The starting design was a nanobody against an IPT/TIG domain-containing protein from Gemmatimonadota, possibly a single domain of it. Residues are numbered sequentially along each chain, not by an antibody scheme. All structures and effects on binding were inferred by computation, and none was measured.

Target: MRRLGVLLLIGVLGACSDEGPVAGAGTLTATLTSPAGAEGAAVLTLFGDGLGAITAVGETEVHARTGDSSTRVVLVHPTGGSLSFAVAVADTTSPPTWVLEDVAGPDDVLRGDLSGYGVEFAR

Starting design: QVQLVESGGSLVQPGGSLRLSCAASGRTSDISFVGWFRQAPGKEREFVAAIRWDTGKANYADSAKGRFTLSRDNTKNTVYLQMNSLKPDDTAVYYCAAAVNPKYSFNRRRADYWGQGTQVTVSS

The two are predicted to dock like this:
Amino acid sequence: MRRLGVLLLIGVLGACSDEGPVAGAGTLTATLTSPAGAEGAAVLTLFGDGLGAITAVGETEVHARTGDSSTRVVLVHPTGGSLSFAVAVADTTSPPTWVLEDVAGPDDVLRGDLSGYGVEFAR
Amino acid sequence: QVQLVESGGSLVQPGGSLRLSCAASGRTSDISFVGWFRQAPGKEREFVAAIRWDTGKANYADSAKGRFTLSRDNTKNTVYLQMNSLKPDDTAVYYCAAAVNPKYSFNRRRADYWGQGTQVTVSS
């Protein structure tokens, strides 16, 4: 029973569901693209219909404030590193619009120039 | 290079409507997003709405949702912001902005391209 349950979960979840660009609800992982490498914190705003739960990824702490059609997200890395989070969306083929507001390095100093910074979404 | 030219800003009474236009020219095939930001006197520039170039899907800030509609005319490389039920709080300079990298939407401090702005004033 337990062995079959684990196999069924792995076989069903891992293999079969999403073969192509079919619109549907799911979770995207968002990662800050930083030309400086390691960062300490970032602030961004996400915009889109059907934005759901914002959850932590890896060592990144996540704090979110959800409005009617937007979500303000604060990311903090306790020691400096890659900033990532997960977001539930209504359609994984249509990532949210985002505005990157600020980035601070591991020393808690704001980056003055955000050239080359962005956010990458992946399934 | 991409050039953006806004038009349509005007003085209007509360409850009124305006349509802003943003005409894009140059290497417009590189555009991934076009959006509108606004800046009121003494405030930071804030996001209003953006449209994905490939899908035509628009997203709106909370302050705009339900009152503003963003659309694109692909044949003219022009984006329209229809603003209805205008309030004094909508008074601002409205800027068109474009992102050309598919990984970017917008960076508040630097978009890839900005227009020069068009003034909207809502006053009785």
């Amino acid at each position: 029973m337990r062995r079959l349950g684990v196999l069924l979960l792995i076989g069903v979840l891992g293999a079969c569901s999403d073969e192509g660009p079919v619109a549907g609800a799911g979770t995207l992982t968002a990662t800050l693209t930083s030309p400086a490498g390691a960062e300490g914190a970032a602030v961004l705003t996400l915009f889109g219909d059907g934005l759901g739960a914002i959850t932590a990824v890896g060592e990144t702490e996540v704090h979110a404030r959800t409005g009617d059609s937007s979500t303000r997200v604060v990311l903090v890395h306790p020691t400096g590193g890659s900033l990532s989070f997960a977001v539930a969306v209504a359609d994984t083929t249509s990532p949210p619009t985002w505005v990157l507001e600020d980035v601070a390095g591991p020393d808690d100093v704001l980056r003055g120039d955000l050239s080359g910074y962005g956010v990458e979404f992946a399934r | 290079q991409v050039q953006l030219v806004e038009s349509g800003g005007s003085l209007v009474q509360p409850g009124g409507s305006l349509r802003l236009s943003c005409a894009a020219s140059g290497r417009t095939s590189d555009i991934s997003f076009v959006g509108w930001f606004r800046q009121a006197p003494g405030k930071e520039r804030e996001f209003v709405a953006a449209i994905r170039w490939d899908t035509g899907k628009a997203n709106y800030a909370d302050s705009a949702k339900g009152r503003f509609t963003l659309s694109r005319d692909n044949t003219k490389n022009t984006v329209y912001l229809q603003m209805n039920s205008l309030k004094p709080d909508d008074t601002a300079v409205y800027y068109c902005a474009a992102a050309v990298n598919p990984k970017y939407s917008f960076n508040r401090r630097r978009a890839d391209y900005w227009g020069q702005g068009t003034q909207v004033t809502v006053s009785s």

The binder's CDR3 lay along a target strand, its Phe106 and Arg108 making backbone hydrogen bonds with target Trp98 and Leu100. Binder Lys103, Arg108, Arg109 and Arg110 formed salt bridges with an acidic patch comprising target Glu101, Asp102, Asp113 and Glu120. In the binder's framework, Phe37 and Phe47 covered target Val99, Asp62 hydrogen-bonded to target residues 68–70, and Lys65 paired with target Asp49. Edits below are all to the binder, and the parent sequence is the best design at that point.

Given Arg109Lys, the model expected greatly diminished binding. Arg109 had paired with target Asp102, hydrogen-bonded to the target's Arg111 backbone and packed against its Leu114. Lysine keeps the charge but has less reach and fewer hydrogen-bond donors. The mutant could not be placed reliably, so what was lost remained unclear.

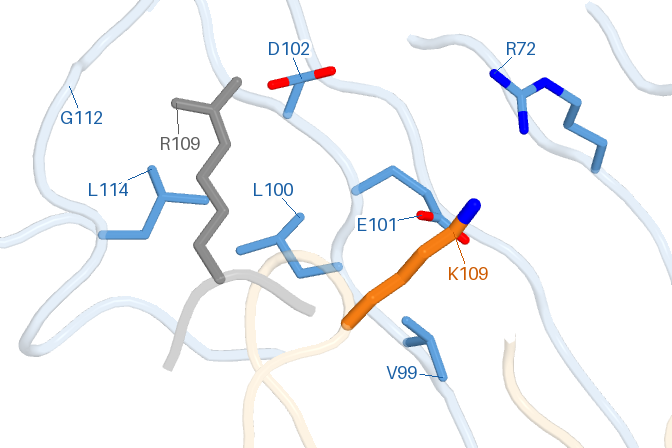
Arg109Lys overlaid on the parent's pose near target Asp102 and Leu114, with the old side chain gray, the new one orange and target residues blue. In every panel, a dashed line is a polar contact in that particular model; only those that persist from model to model count as bonds in the text.

The Lys103Tyr mutant was predicted to bind far less avidly than the parent sequence. Lys103, in CDR3, had formed a salt bridge with target Glu120, which neutral tyrosine cannot do. That pairing may have mattered in this parent, but no dependable pose emerged to confirm it.

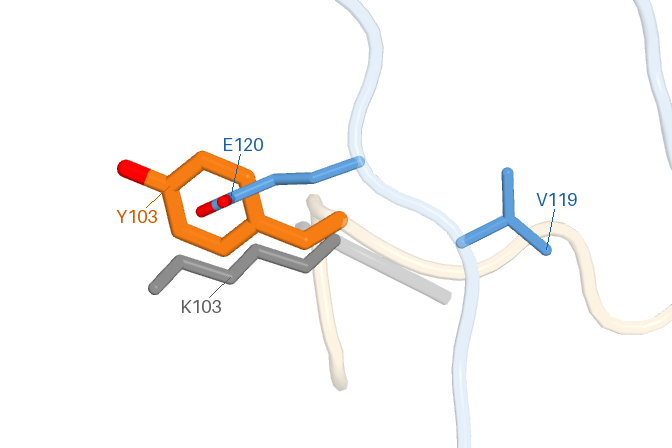
Lys103Tyr overlaid on the parent's pose, with target Val119 and Glu120.

As modelled, the Lys103Tyr+Arg108Leu variant was likely to bind much less avidly than the parent sequence. It gave up the charges facing target Glu120, Glu101 and Asp102, and its placement was uncertain. Lys103Tyr had fared as badly alone, so the effect of the leucine was unknown.

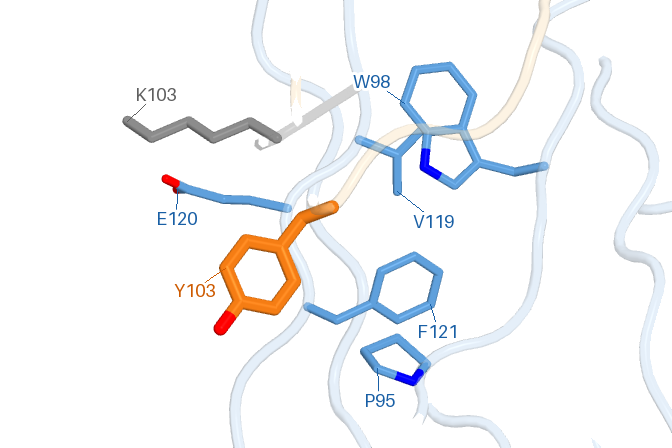
Lys103Tyr from the double mutant, overlaid on the parent's pose near target Trp98 and Glu120.

With Arg108Leu+Arg109Lys, predicted binding fell sharply. Both arginines had engaged target Asp102, and Arg108 had also held target Glu101. Less charge against this patch could have contributed, although Arg109Lys alone had been enough to unsettle the complex, and the pose was again unresolved.

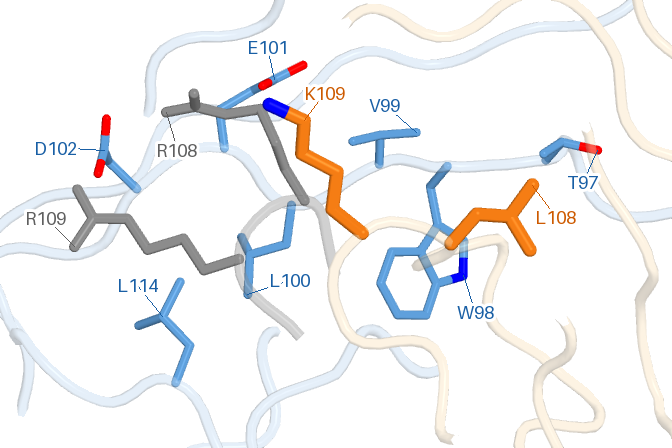
Arg108Leu+Arg109Lys overlaid on the parent's pose, with target Glu101, Asp102 and Leu114.

The Lys103Tyr+Arg109Lys mutant was expected to bind far more weakly than the parent sequence. It altered the partners of target Glu120 and Asp102 together and yielded no reliable complex. Neither edit compensated for the other.

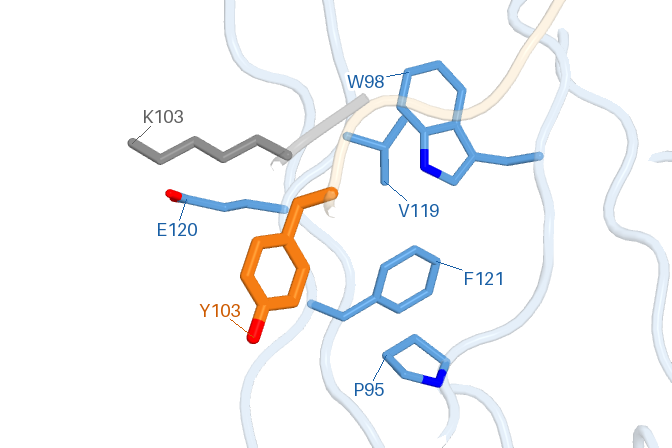
Lys103Tyr from the double mutant, overlaid on the parent's pose beside target Glu120 and Phe121.

The Arg109Lys+Arg110Lys variant was predicted to bind less avidly than the parent sequence. Arg110 had held Asp113 and Ser115 in a target loop, through a salt bridge and a hydrogen bond. The decline was milder than with Arg109Lys alone, but without a trustworthy pose the contacts could not explain why. The starting design remained the parent.

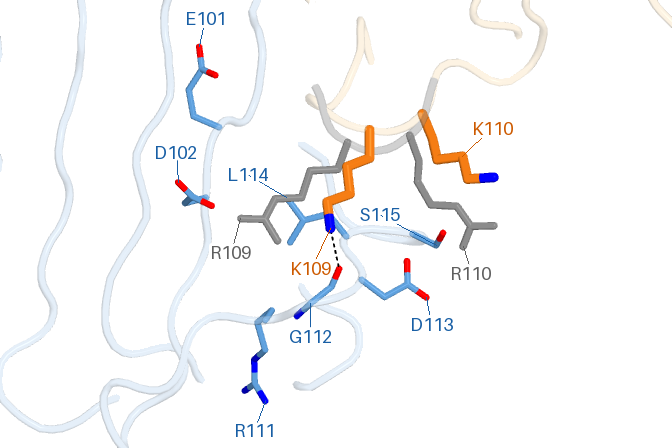
Arg109Lys+Arg110Lys with target Asp102, Asp113, Leu114 and Ser115.

Given Phe33Glu+Arg109Lys, the model expected improved binding. In CDR1, Phe33 had only grazed target Thr97, whereas Glu33 packed against it and formed a hydrogen bond, as suits a carboxylate beside a hydroxyl. Lys109 kept target Asp102 and Leu114 but lost the bond to target Arg111. In CDR2, binder Arg52 gained a bond to the target's Pro95 backbone and binder Lys57 paired with target Asp49, while CDR3 gave up some hydrogen bonding to the target strand. Because Arg109Lys alone had been harmful, the rescue pointed to Glu33. Both edits were carried forward.

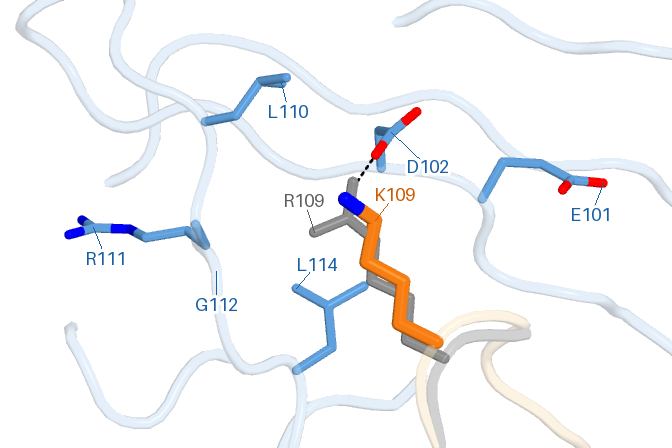
Arg109Lys from the double mutant, with target Asp102, Arg111 and Leu114.

The Arg52Phe+Asn59Glu mutant was predicted to bind far less avidly than this new parent sequence. Arg52 had hydrogen-bonded to the backbone of target Pro95 and Pro96, which phenylalanine cannot do. Asn59, also in CDR2, had packed on target Phe47 and bonded to target Thr97, and glutamate there would bring negative charge toward target Asp49. Either edit could have caused the loss of a defined pose.

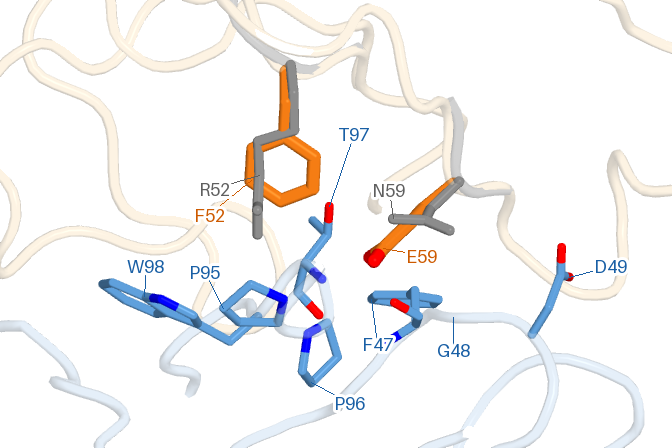
Arg52Phe+Asn59Glu overlaid on the parent's pose, with target Phe47, Asp49, Pro95 and Thr97.

The Glu33Ala+Arg110Ile variant was expected to bind much more weakly than the parent sequence, and its placement was unreliable. Alanine could not keep the hydrogen bond to target Thr97, while Arg110 had by now been only brushing target Asp113 and Ser115. This fitted a role for Glu33, although isoleucine beside that polar loop may also have been costly.

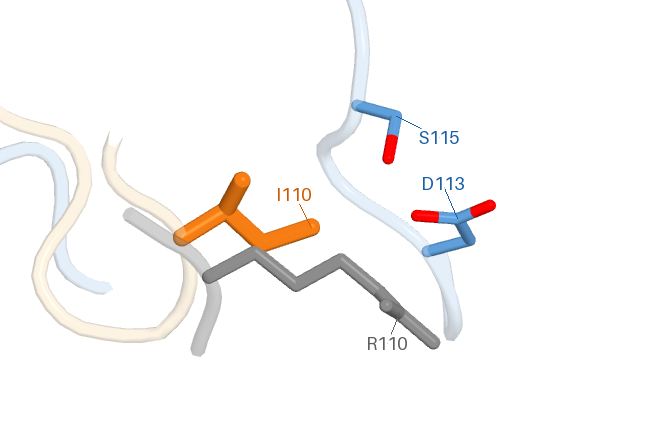
Arg110Ile from the double mutant, with target Asp113 and Ser115.

With Ser105Val, expected binding was greatly diminished. Ser105, in CDR3, had rested on target Trp98 and hydrogen-bonded to its backbone. Valine lacks the hydroxyl and adds a branch, so the failure to dock convincingly suggested a need for a small, polar side chain.

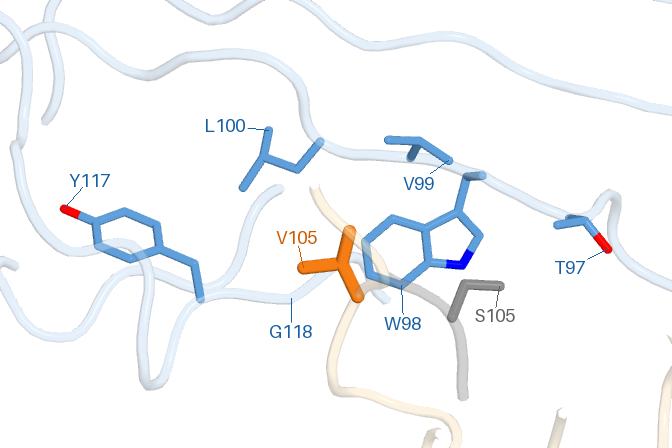
Ser105Val with target Thr97, Trp98 and Val99.

The Lys103Tyr+Arg108Leu mutant, made this time with Glu33 and Lys109 present, was predicted to bind more avidly than the parent sequence. Lys103 had already lost its salt bridge in this parent, and Tyr103 made no lasting contact. Leu108 kept the backbone pairing with target Leu100 and traded a salt bridge to target Glu101 for packing on that residue and target Val99. Binder Asn107 and Lys109 gained bonds to the backbone of target Tyr117 and Leu114, respectively, while binder Lys57 and Asp62 let go of target Asp49 and Ser70. The same pair had harmed the starting design, perhaps because the charges it removed were more engaged there. Both edits were retained, with neither credited alone.

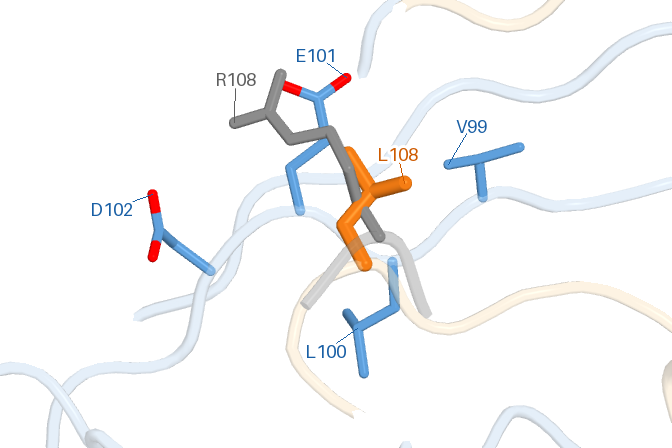
Arg108Leu from the double mutant, with target Val99, Leu100 and Glu101.

As modelled, the Arg52Phe+Lys109Arg variant was likely to bind far less avidly than the updated parent sequence, and no pose was well supported. It removed the side chain bonded to target Pro95 and Pro96 and returned arginine to the position facing target Asp102. Arginine had served there originally, and Arg52Phe had appeared in an earlier setback, making it the stronger suspect, though it was never isolated.

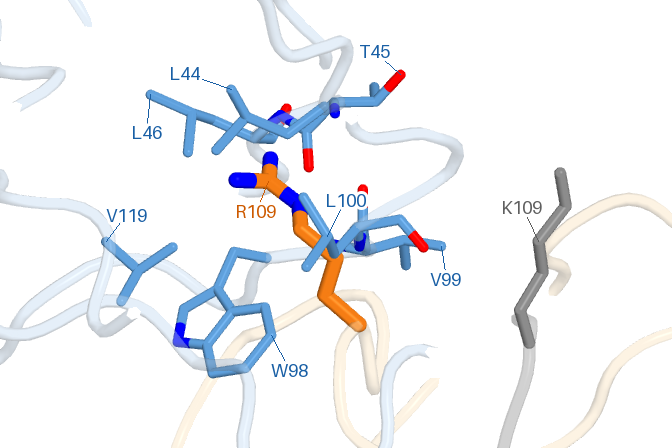
Lys109Arg from the double mutant, overlaid on the parent's pose near target Trp98, Val99 and Leu100.

Given Tyr104Phe+Phe106Leu, the model expected much poorer binding and could not settle on a complex. Tyr104 had lightly touched target Trp98 and Phe121. Phe106 had covered target Thr97 and Val99 while its backbone paired with the strand. Losing that ring was a plausible cause, but the missing tyrosine hydroxyl could not be excluded.

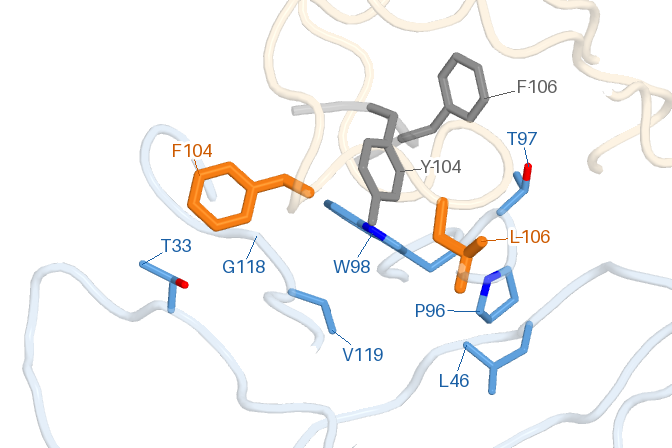
Tyr104Phe+Phe106Leu overlaid on the parent's pose, with target Pro96, Thr97 and Trp98.

The Ala111Ile mutant was predicted to bind more avidly than the parent sequence. Neither residue at this CDR3 position held a steady contact with the target. Binder Lys57 regained target Asp49, and binder Asn59 added a bond to the target's Phe47 backbone and packing on its Gly48, while binder Lys109 lost its backbone bond to target Leu114. The larger side chain may have steadied CDR3, but the contacts did not establish this. The edit was kept.

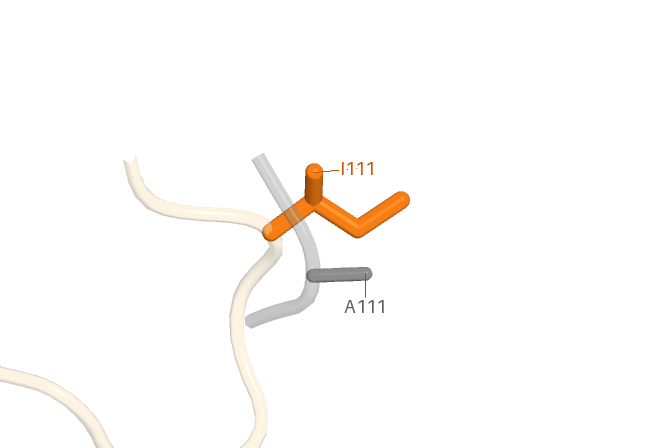
Ala111Ile, with no target residue near enough to be drawn.

The Ser105Trp+Phe106Val variant was computed to bind far more weakly than the Ile111 parent sequence. It put a bulky ring where serine had bonded to the target's Trp98 backbone, and shortened the side chain covering target Thr97 and Val99. No credible pose resulted, in keeping with earlier losses involving each position.

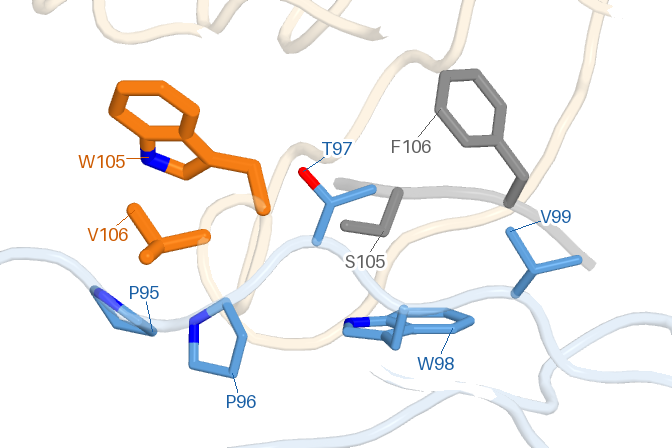
Ser105Trp+Phe106Val overlaid on the parent's pose, with target Thr97, Trp98 and Val99.

With Leu108Ile, expected binding was essentially unaltered. Like leucine, isoleucine packed on target Val99 and Glu101 and paired with the target's Leu100 backbone, so the site seemed to accept either shape. A new bond from binder Tyr104 to the target's Pro96 backbone brought no evident benefit, and Leu108 stayed.

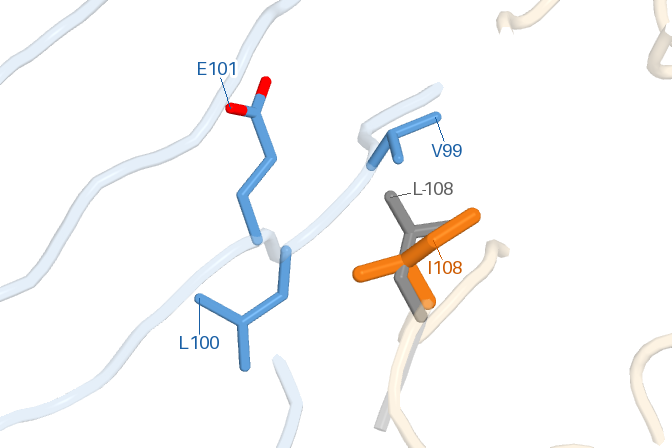
Leu108Ile with target Val99, Leu100 and Glu101.

The Asn59Leu+Lys109Asn mutant was predicted to bind far less avidly than the parent sequence. Leu59 still touched target Gly48 but lost the packing and hydrogen bonds at target Phe47 and Thr97. Asn109 stayed against target Leu114 without the salt bridge to target Asp102. Binder Arg52 gained a bond to target Thr97, while binder Asp62 and Tyr104 lost contacts with target Ser70 and Trp98. Both edits removed polar anchors, and their shares of the decline could not be separated.

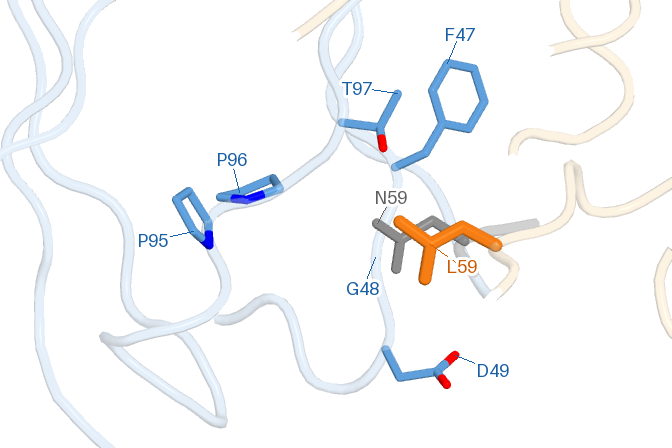
Asn59Leu from the double mutant, with target Phe47, Gly48 and Thr97.

The best design overall carried Phe33Glu+Lys103Tyr+Arg108Leu+Arg109Lys+Ala111Ile. It had a confidently modelled interface and was predicted to bind far better than the starting design.

Final design: QVQLVESGGSLVQPGGSLRLSCAASGRTSDISEVGWFRQAPGKEREFVAAIRWDTGKANYADSAKGRFTLSRDNTKNTVYLQMNSLKPDDTAVYYCAAAVNPYYSFNLKRIDYWGQGTQVTVSS

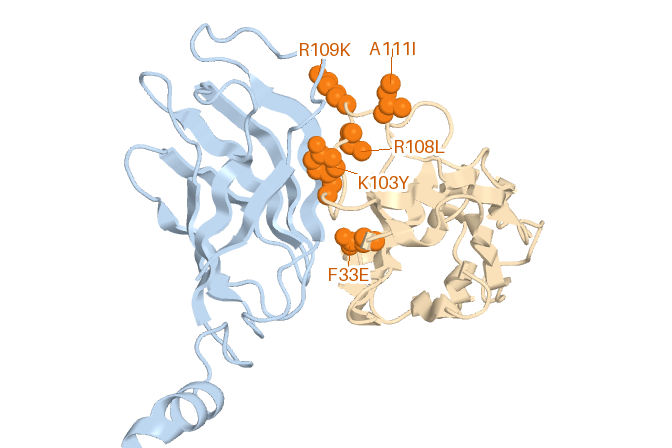
The whole final complex, with the target pale blue, the binder pale orange and side chains that differ from the start as orange spheres.

The predictions favored a binder that pairs its CDR3 backbone with target Trp98 and Leu100, with a small hydroxyl side chain at binder position 105 and, less certainly, an aromatic ring at 106. Target Val99 suited hydrophobic cover from binder Phe37, Phe47, Phe106 and either leucine or isoleucine at 108. Target Thr97 suited polar partners, namely binder Glu33 and Asn59, and target Asp102 a positive charge at binder position 109. Binder Lys57 and Lys65 against target Asp49, and binder Asp62 against target residues 68–70, completed the interface, although they were never edited. Isoleucine at binder position 111 was favored without touching the target.

The predictions disfavored larger, hydrophobic side chains at binder position 105, as well as combinations that removed Glu33, Arg52, Asn59, Phe106 or the charge at 109. They also argued against trimming the basic residues of CDR3 on their own, since those edits were accommodated only in designs that carried Glu33.